Designing a nanobody against acyl carrier protein from Prevotellaceae

Target, acyl carrier protein: MSRQQEIAQIVLEILEEPISEKSINEIINSQNITDMGMTSLNMVMFIVELENKYDCKIDITGLCTKDMHTVAGWCKLIDKVITK

Starting nanobody, numbered sequentially along the chain: EVQLVESGGGLVQPGGSLRLSCAASGGTSERSVMGWFRQAPGKEREFVAAIYTRIDLTAYADSVKGRFTISADNSKNTAYLQMNSLKPEDTAVYYCAKIPRIYHVDWGQGTLVTVSS

None of these binders has been made or assayed; structures and binding effects alike are predictions.

1. Y52R + I55M + I102H. In CDR2, Tyr52 touches target Val48 and hydrogen-bonds to Glu51, while Ile55 rests on target Ile60; in CDR3, Ile102 lies against target Glu13, Ile14 and Glu49. These swaps severely compromise predicted affinity. Arg52 pairs with target Glu51, but the binder's Arg54 loses its own salt bridge there, so the arginines may be competing. Met55 leaves target Ile60 for Lys57.

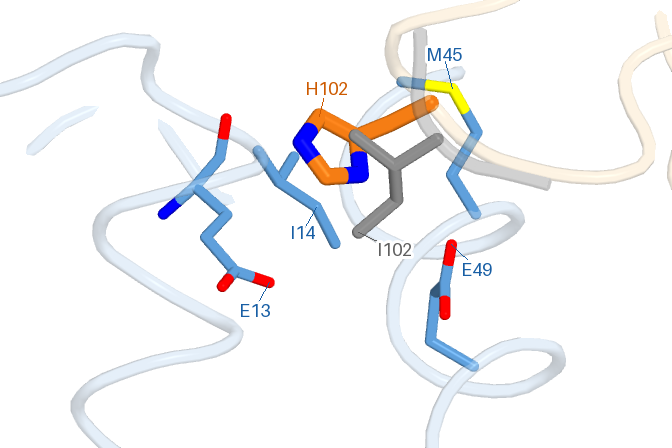
I102H near target Glu13, Ile14, Met45 and Glu49, with the old side chain gray, the new one orange and target residues blue. The close-ups each come from a single predicted structure, whose polar contacts are dashed; some don't hold up in repeat predictions, and the text doesn't count them.

2. I99M + P100D. In CDR3, Ile99 sits on target Met45, and Pro100 only grazes target Glu49 and Asn52. The computed outcome is an improvement, and this becomes the parent sequence. Met99 stays on target Met45, while Asp100 makes a backbone hydrogen bond to target Asn52. Removing proline frees an amide and loosens the loop, which may allow that bond, though either swap could be responsible.

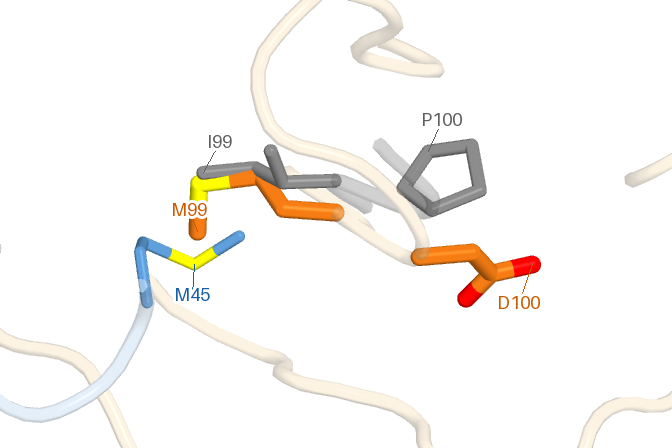
P100D and I99M, with target Met45.

3. V33P + R54Y + D100A + R101S. Val33 in CDR1 touches target Val44 and Met45, and Arg54 engages target Glu51, Lys57 and the Ile58 backbone. Asp100 bonds to target Asn52; Arg101 makes little contact. The modelled complex strengthens, and all four swaps enter the parent sequence. Pro33 settles on target Val44 and Val48, and the binder's Ile55 gains target Ile47. Ala100 keeps the backbone bond, which therefore needs no aspartate. Better hydrophobic fit may outweigh the lost salt bridge, since Tyr54 holds no steady contact.

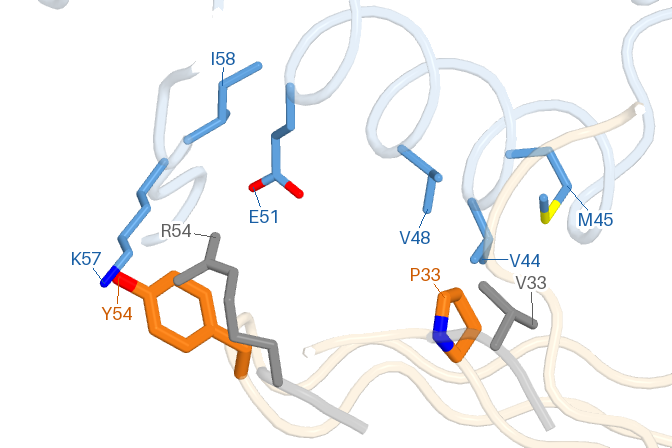
V33P and R54Y near target Val44, Met45, Val48, Glu51, Lys57 and Ile58.

4. Y52F + Y54W + L57M. Within CDR2, Tyr52 meets target Val48 and Glu51, Tyr54 is free, and Leu57 spans target Val44 and Ile60. This combination sharply lowers predicted affinity. Phe52 covers target Val44, Ile47 and Val48 without the hydrogen bond, Trp54 reaches target Lys57, and Met57 moves off target Val44. The binder's Pro33 and Ile55 also lose contacts, suggesting disturbed packing without singling out a swap.

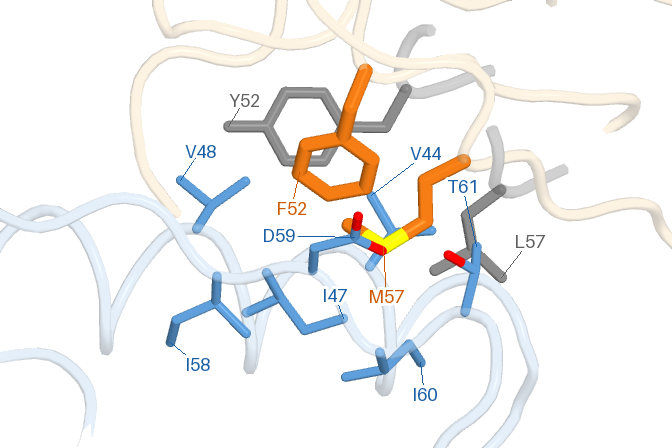
Y52F and L57M near target Val44, Ile47, Val48 and Ile58 through Thr61.

5. Y52P + Y54N. Tyr52 again starts on target Val48 and Glu51, with Tyr54 unengaged. Expect a large loss of binding from this variant. Asn54 takes over hydrogen bonding to target Glu51, but Pro52 reaches only target Val44. The polar bond apparently cannot replace the aromatic ring, and proline may also distort CDR2.

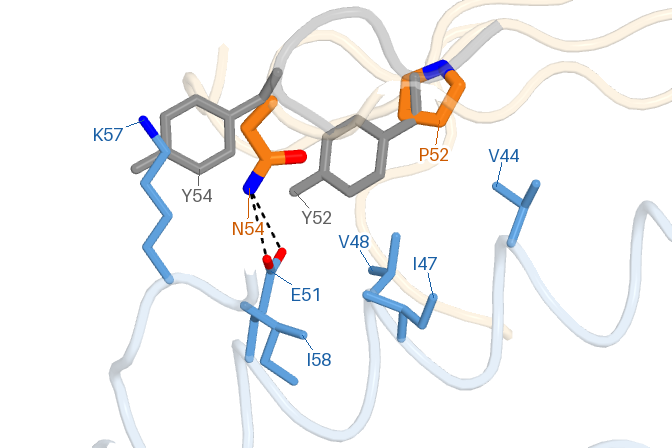
Y52P and Y54N near target Val44, Ile47, Val48, Glu51, Lys57 and Ile58.

6. P33V + I102V. Pro33 lies on target Val44 and Val48, and Ile102 touches target Glu13, Ile14, Met45 and Glu49. The pair is a downgrade to modelled binding. Val33 trades target Val48 for Met45. Val102, one carbon shorter, keeps its backbone bond to target Glu49 but misses Glu13 and Ile14. Either lost patch could account for the decline.

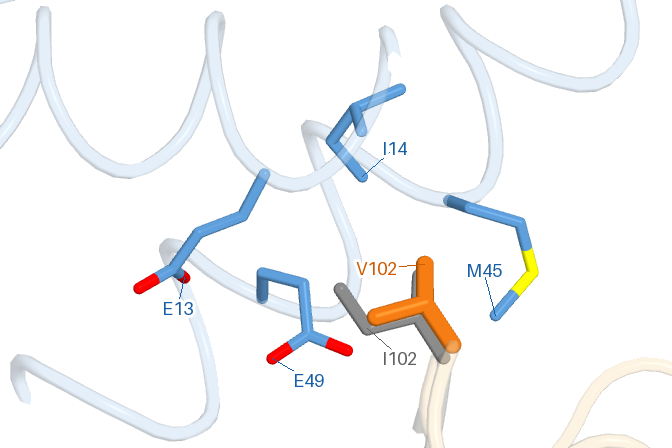
I102V near target Glu13, Ile14, Met45 and Glu49.

7. P33V + A100P + S101R + H104D. Pro33 covers target Val44 and Val48, and Ala100 bonds to target Asn52; in CDR3, Ser101 brushes the target and His104 has no stable contact. These swaps compromise predicted affinity. Arg101 forms a salt bridge with target Glu49, but Val33 gives up target Val48 and Pro100 loses the backbone bond. The new charge pair seems insufficient compensation.

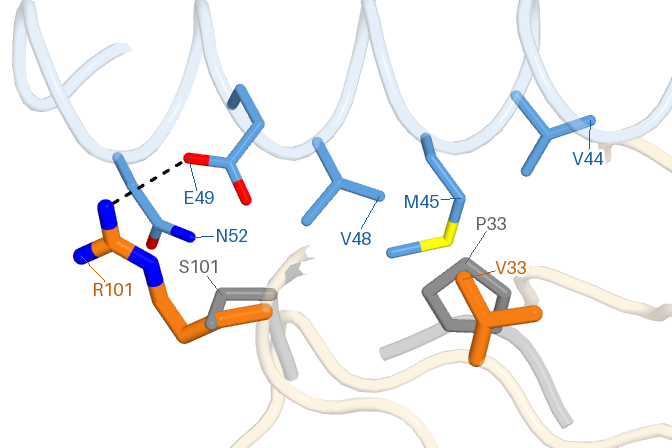
P33V and S101R near target Val44, Met45, Val48, Glu49 and Asn52.

8. P33S + A100L + S101L + I102T. Pro33 sits on the two target valines, while Ala100 and Ile102, flanking the lightly engaged Ser101, bond to target Asn52 and Glu49. The computed outcome is a heavy loss. The pose shifts: Leu101 touches target Glu49, but Ser33 and Leu100 hardly make contact and Thr102 disengages. Putting small polar residues at two hydrophobic contacts is a plausible cause.

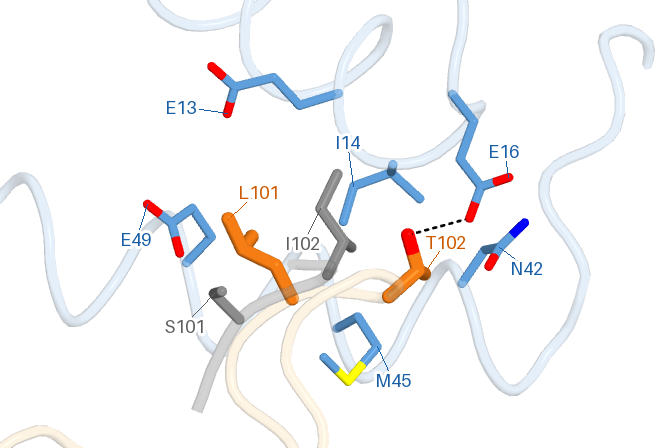
I102T and S101L near target Glu13, Ile14, Glu16, Asn42, Met45 and Glu49, with the old binder laid onto the new pose.

9. Y52N + S101K. Tyr52 contacts target Val48 and Glu51, and Ser101 skims the same helix. The modelled complex weakens greatly, and no reliable pose emerges. There are no contacts to interpret, though asparagine would be a poor substitute for a ring over valine.

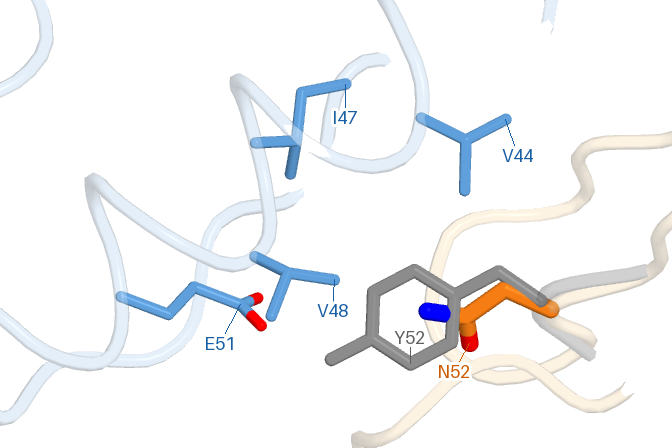
Y52N laid onto the parent's pose, near target Val44, Ile47, Val48 and Glu51.

10. S32A + Y52F + T53S. Ser32 in CDR1 and Thr53 in CDR2 have no steady contacts, while Tyr52 meets target Val48 and Glu51. This combination raises predicted affinity and becomes the parent sequence. Phe52 gives up the hydrogen bond but covers target Val44, Ile47, Val48 and Glu51. Without its hydroxyl, the ring probably fits this hydrophobic face better. Variant 4 also carried Phe52, so its companions matter, and Ala32 and Ser53 may contribute indirectly.

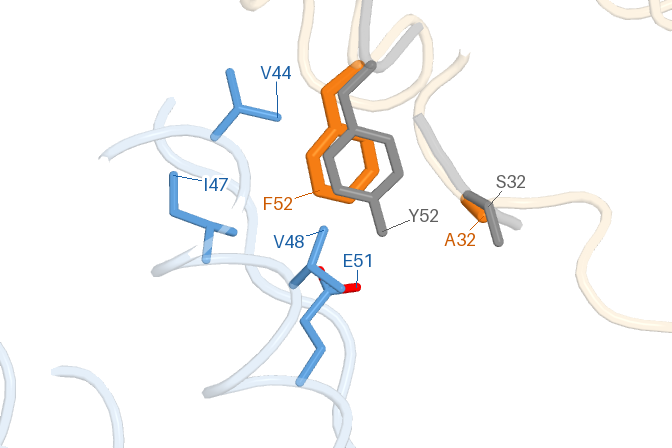
Y52F and S32A, with target Val44, Ile47, Val48 and Glu51.

11. P33V + F52Y + S101R + I102V. Pro33 and Phe52 share target Val44 and Val48, Ser101 is marginal, and Ile102 reaches from target Glu13 to Glu49. Expect binding to fall steeply. Tyr52 regains its bond to target Glu51 but leaves Val44 and Ile47. Val33 loses target Val48, Val102 loses target Glu13 and Met45, and Arg101 finds no salt bridge. The packing losses probably add up.

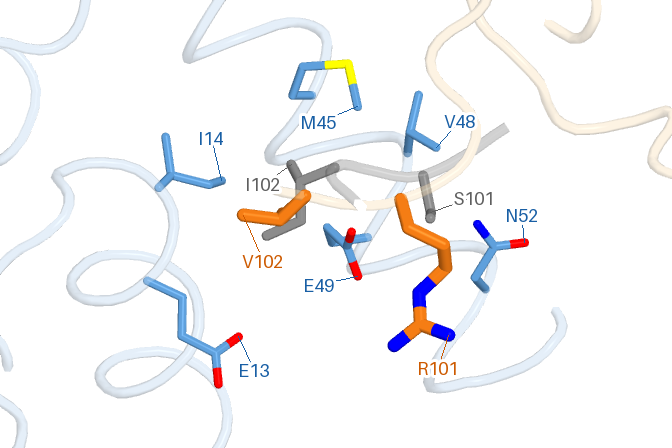
I102V and S101R near target Glu13, Ile14, Met45, Val48, Glu49 and Asn52.

12. M99Y + Y103E. In CDR3, Met99 rests on target Met45 and Tyr103 grazes target Glu13. The pair is a major downgrade to modelled binding. Tyr99 still touches target Met45, Glu103 holds nothing, and the binder's Phe52 slips off target Glu51. These small changes explain little, though an acid near target Glu13 may be repelled.

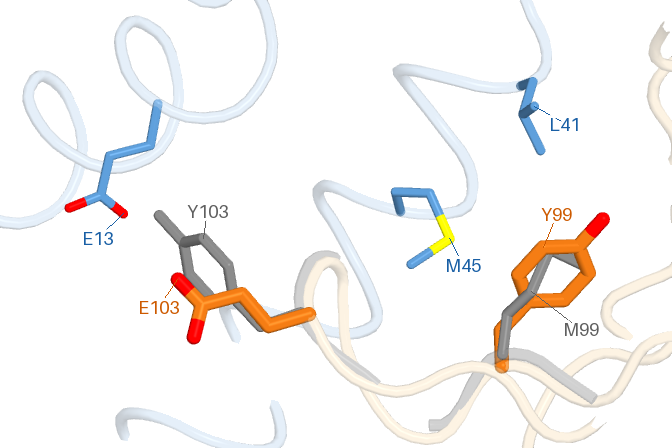
M99Y and Y103E near target Glu13, Leu41 and Met45.

13. R31A + I55L + S101D + Y103F. Arg31 in CDR1 now pairs with target Glu51, touches Lys57 and bonds to the Ile58 backbone. Ile55 lies on target Ile47 and Ile60; Ser101 and Tyr103 are peripheral. These swaps severely compromise predicted affinity, leaving no trustworthy pose. Removing arginine while adding an acid near target Glu49 may spoil the charge match.

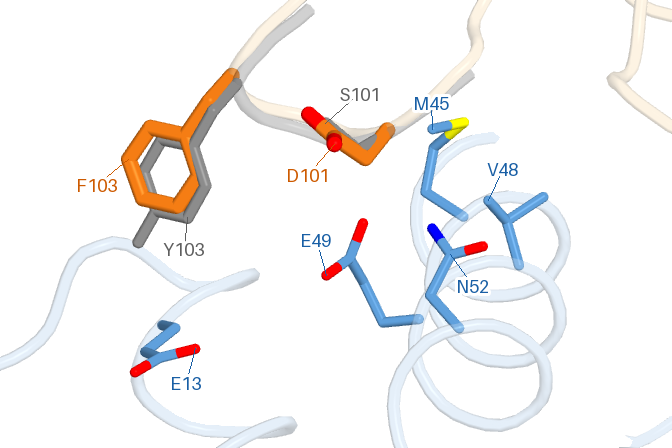
Y103F and S101D laid onto the parent's pose, near target Glu13, Met45, Val48, Glu49 and Asn52.

14. L57E + S101M + I102L + Y103S. Leu57 bridges target Val44 and Ile60, and Ile102 occupies the target patch around Ile14 and Met45, with its two neighbors scarcely involved. The computed outcome is a large loss, with the binder's placement uncertain. Burying glutamate between hydrophobic residues would be costly, though the CDR3 swaps may also count.

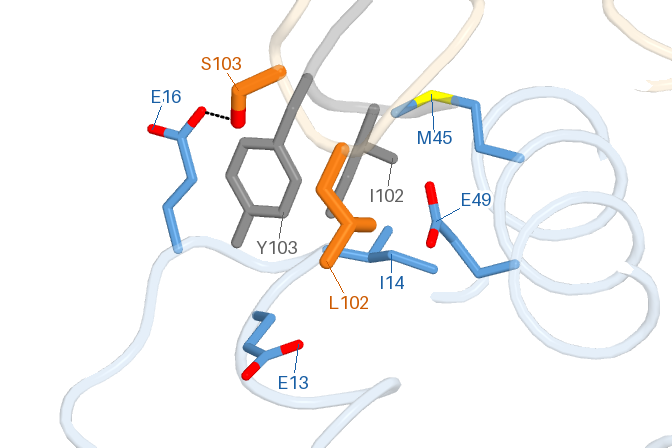
I102L and Y103S near target Glu13, Ile14, Glu16, Met45 and Glu49.

15. R31G + F52M. Arg31 holds target Glu51, Lys57 and Ile58, while Phe52 spans four residues of the target helix. The modelled complex weakens. Gly31 barely reaches target Lys57, and Met52 retains only target Ile47 and Val48. The binder's Tyr54 steps in with hydrogen bonds to target Glu51 and the Ile58 backbone, which may cushion the loss.

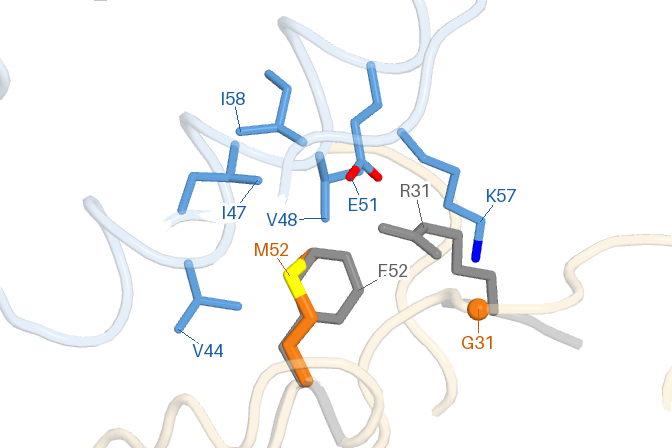
F52M and R31G near target Val44, Ile47, Val48, Glu51, Lys57 and Ile58.

16. I55L + A59T + S101M + Y103D. In CDR2, Ile55 contacts target Ile47 and Ile60, and Ala59 sits against target Ser40; Ser101 and Tyr103 touch only lightly. This combination greatly lowers predicted affinity and yields no dependable pose. The cause is unresolved, although altered branching in CDR2 and an acid near target Glu13 are candidates.

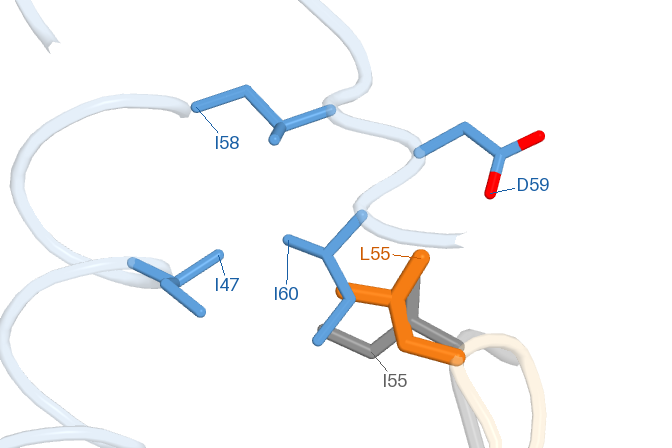
I55L laid onto the parent's pose, near target Ile47, Ile58, Asp59 and Ile60.

17. R31G + L57D + S101I. Arg31 supplies the salt bridge to target Glu51, Leu57 covers target Val44 and Ile60, and Ser101 brushes the target helix. Expect much weaker binding; the complex cannot be modelled with confidence. Variant 15 kept its pose with Gly31, which casts suspicion on the other swaps, particularly aspartate at a hydrophobic site.

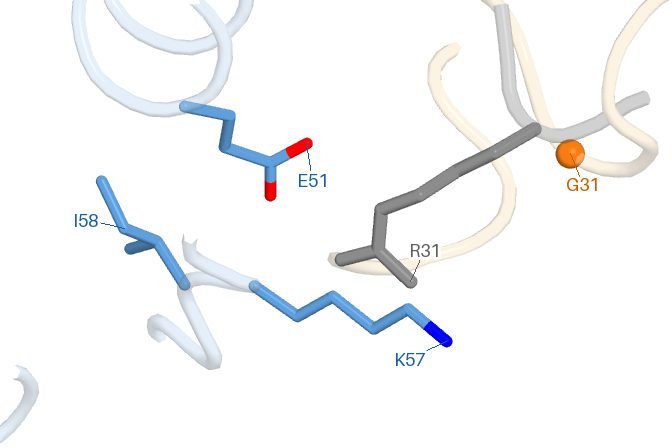
R31G laid onto the parent's pose, near target Glu51, Lys57 and Ile58.

The best design is variant 10, carrying S32A + V33P + Y52F + T53S + R54Y + I99M + P100A + R101S relative to the start. Its predicted binding is far better than the starting nanobody's, and its interface is modelled with confidence.

Final sequence: EVQLVESGGGLVQPGGSLRLSCAASGGTSERAPMGWFRQAPGKEREFVAAIFSYIDLTAYADSVKGRFTISADNSKNTAYLQMNSLKPEDTAVYYCAKMASIYHVDWGQGTLVTVSS

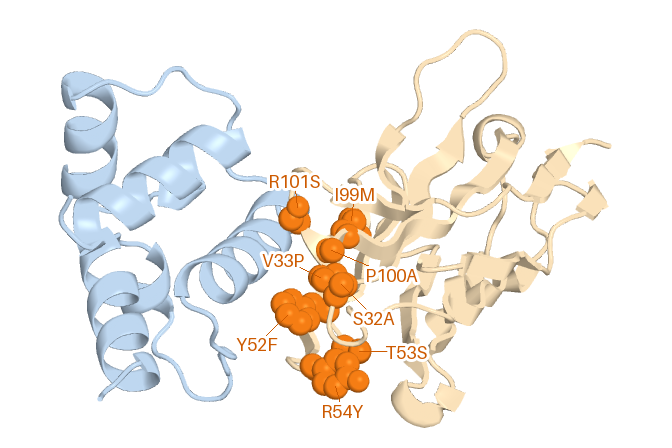
The final complex, with the target pale blue, the binder pale orange and side chains that differ from the start as orange spheres.

The predictions favor close hydrophobic coverage of the target helix bearing Val44, Met45, Ile47 and Val48. The binder supplies it with compact Pro33, aromatic Phe52 and flexible Met99, while aliphatic Ile55 and Leu57 extend the cover to target Ile60. Framework Phe47 and small Ala59 meet target Leu41 and Ser40, and Ile102 is long enough to reach both target Ile14 and Met45.

Around that core, the models favor Arg31 opposite target Glu51, backbone hydrogen bonds from binder positions 100 and 102 to target Asn52 and Glu49, and a small serine at binder position 101. They argue against acids at binder positions 57 and 103, proline at 100, shorter or polar residues at 102, and losing the aromatic ring at 52. Because every variant combines swaps, these preferences for individual positions remain inferences.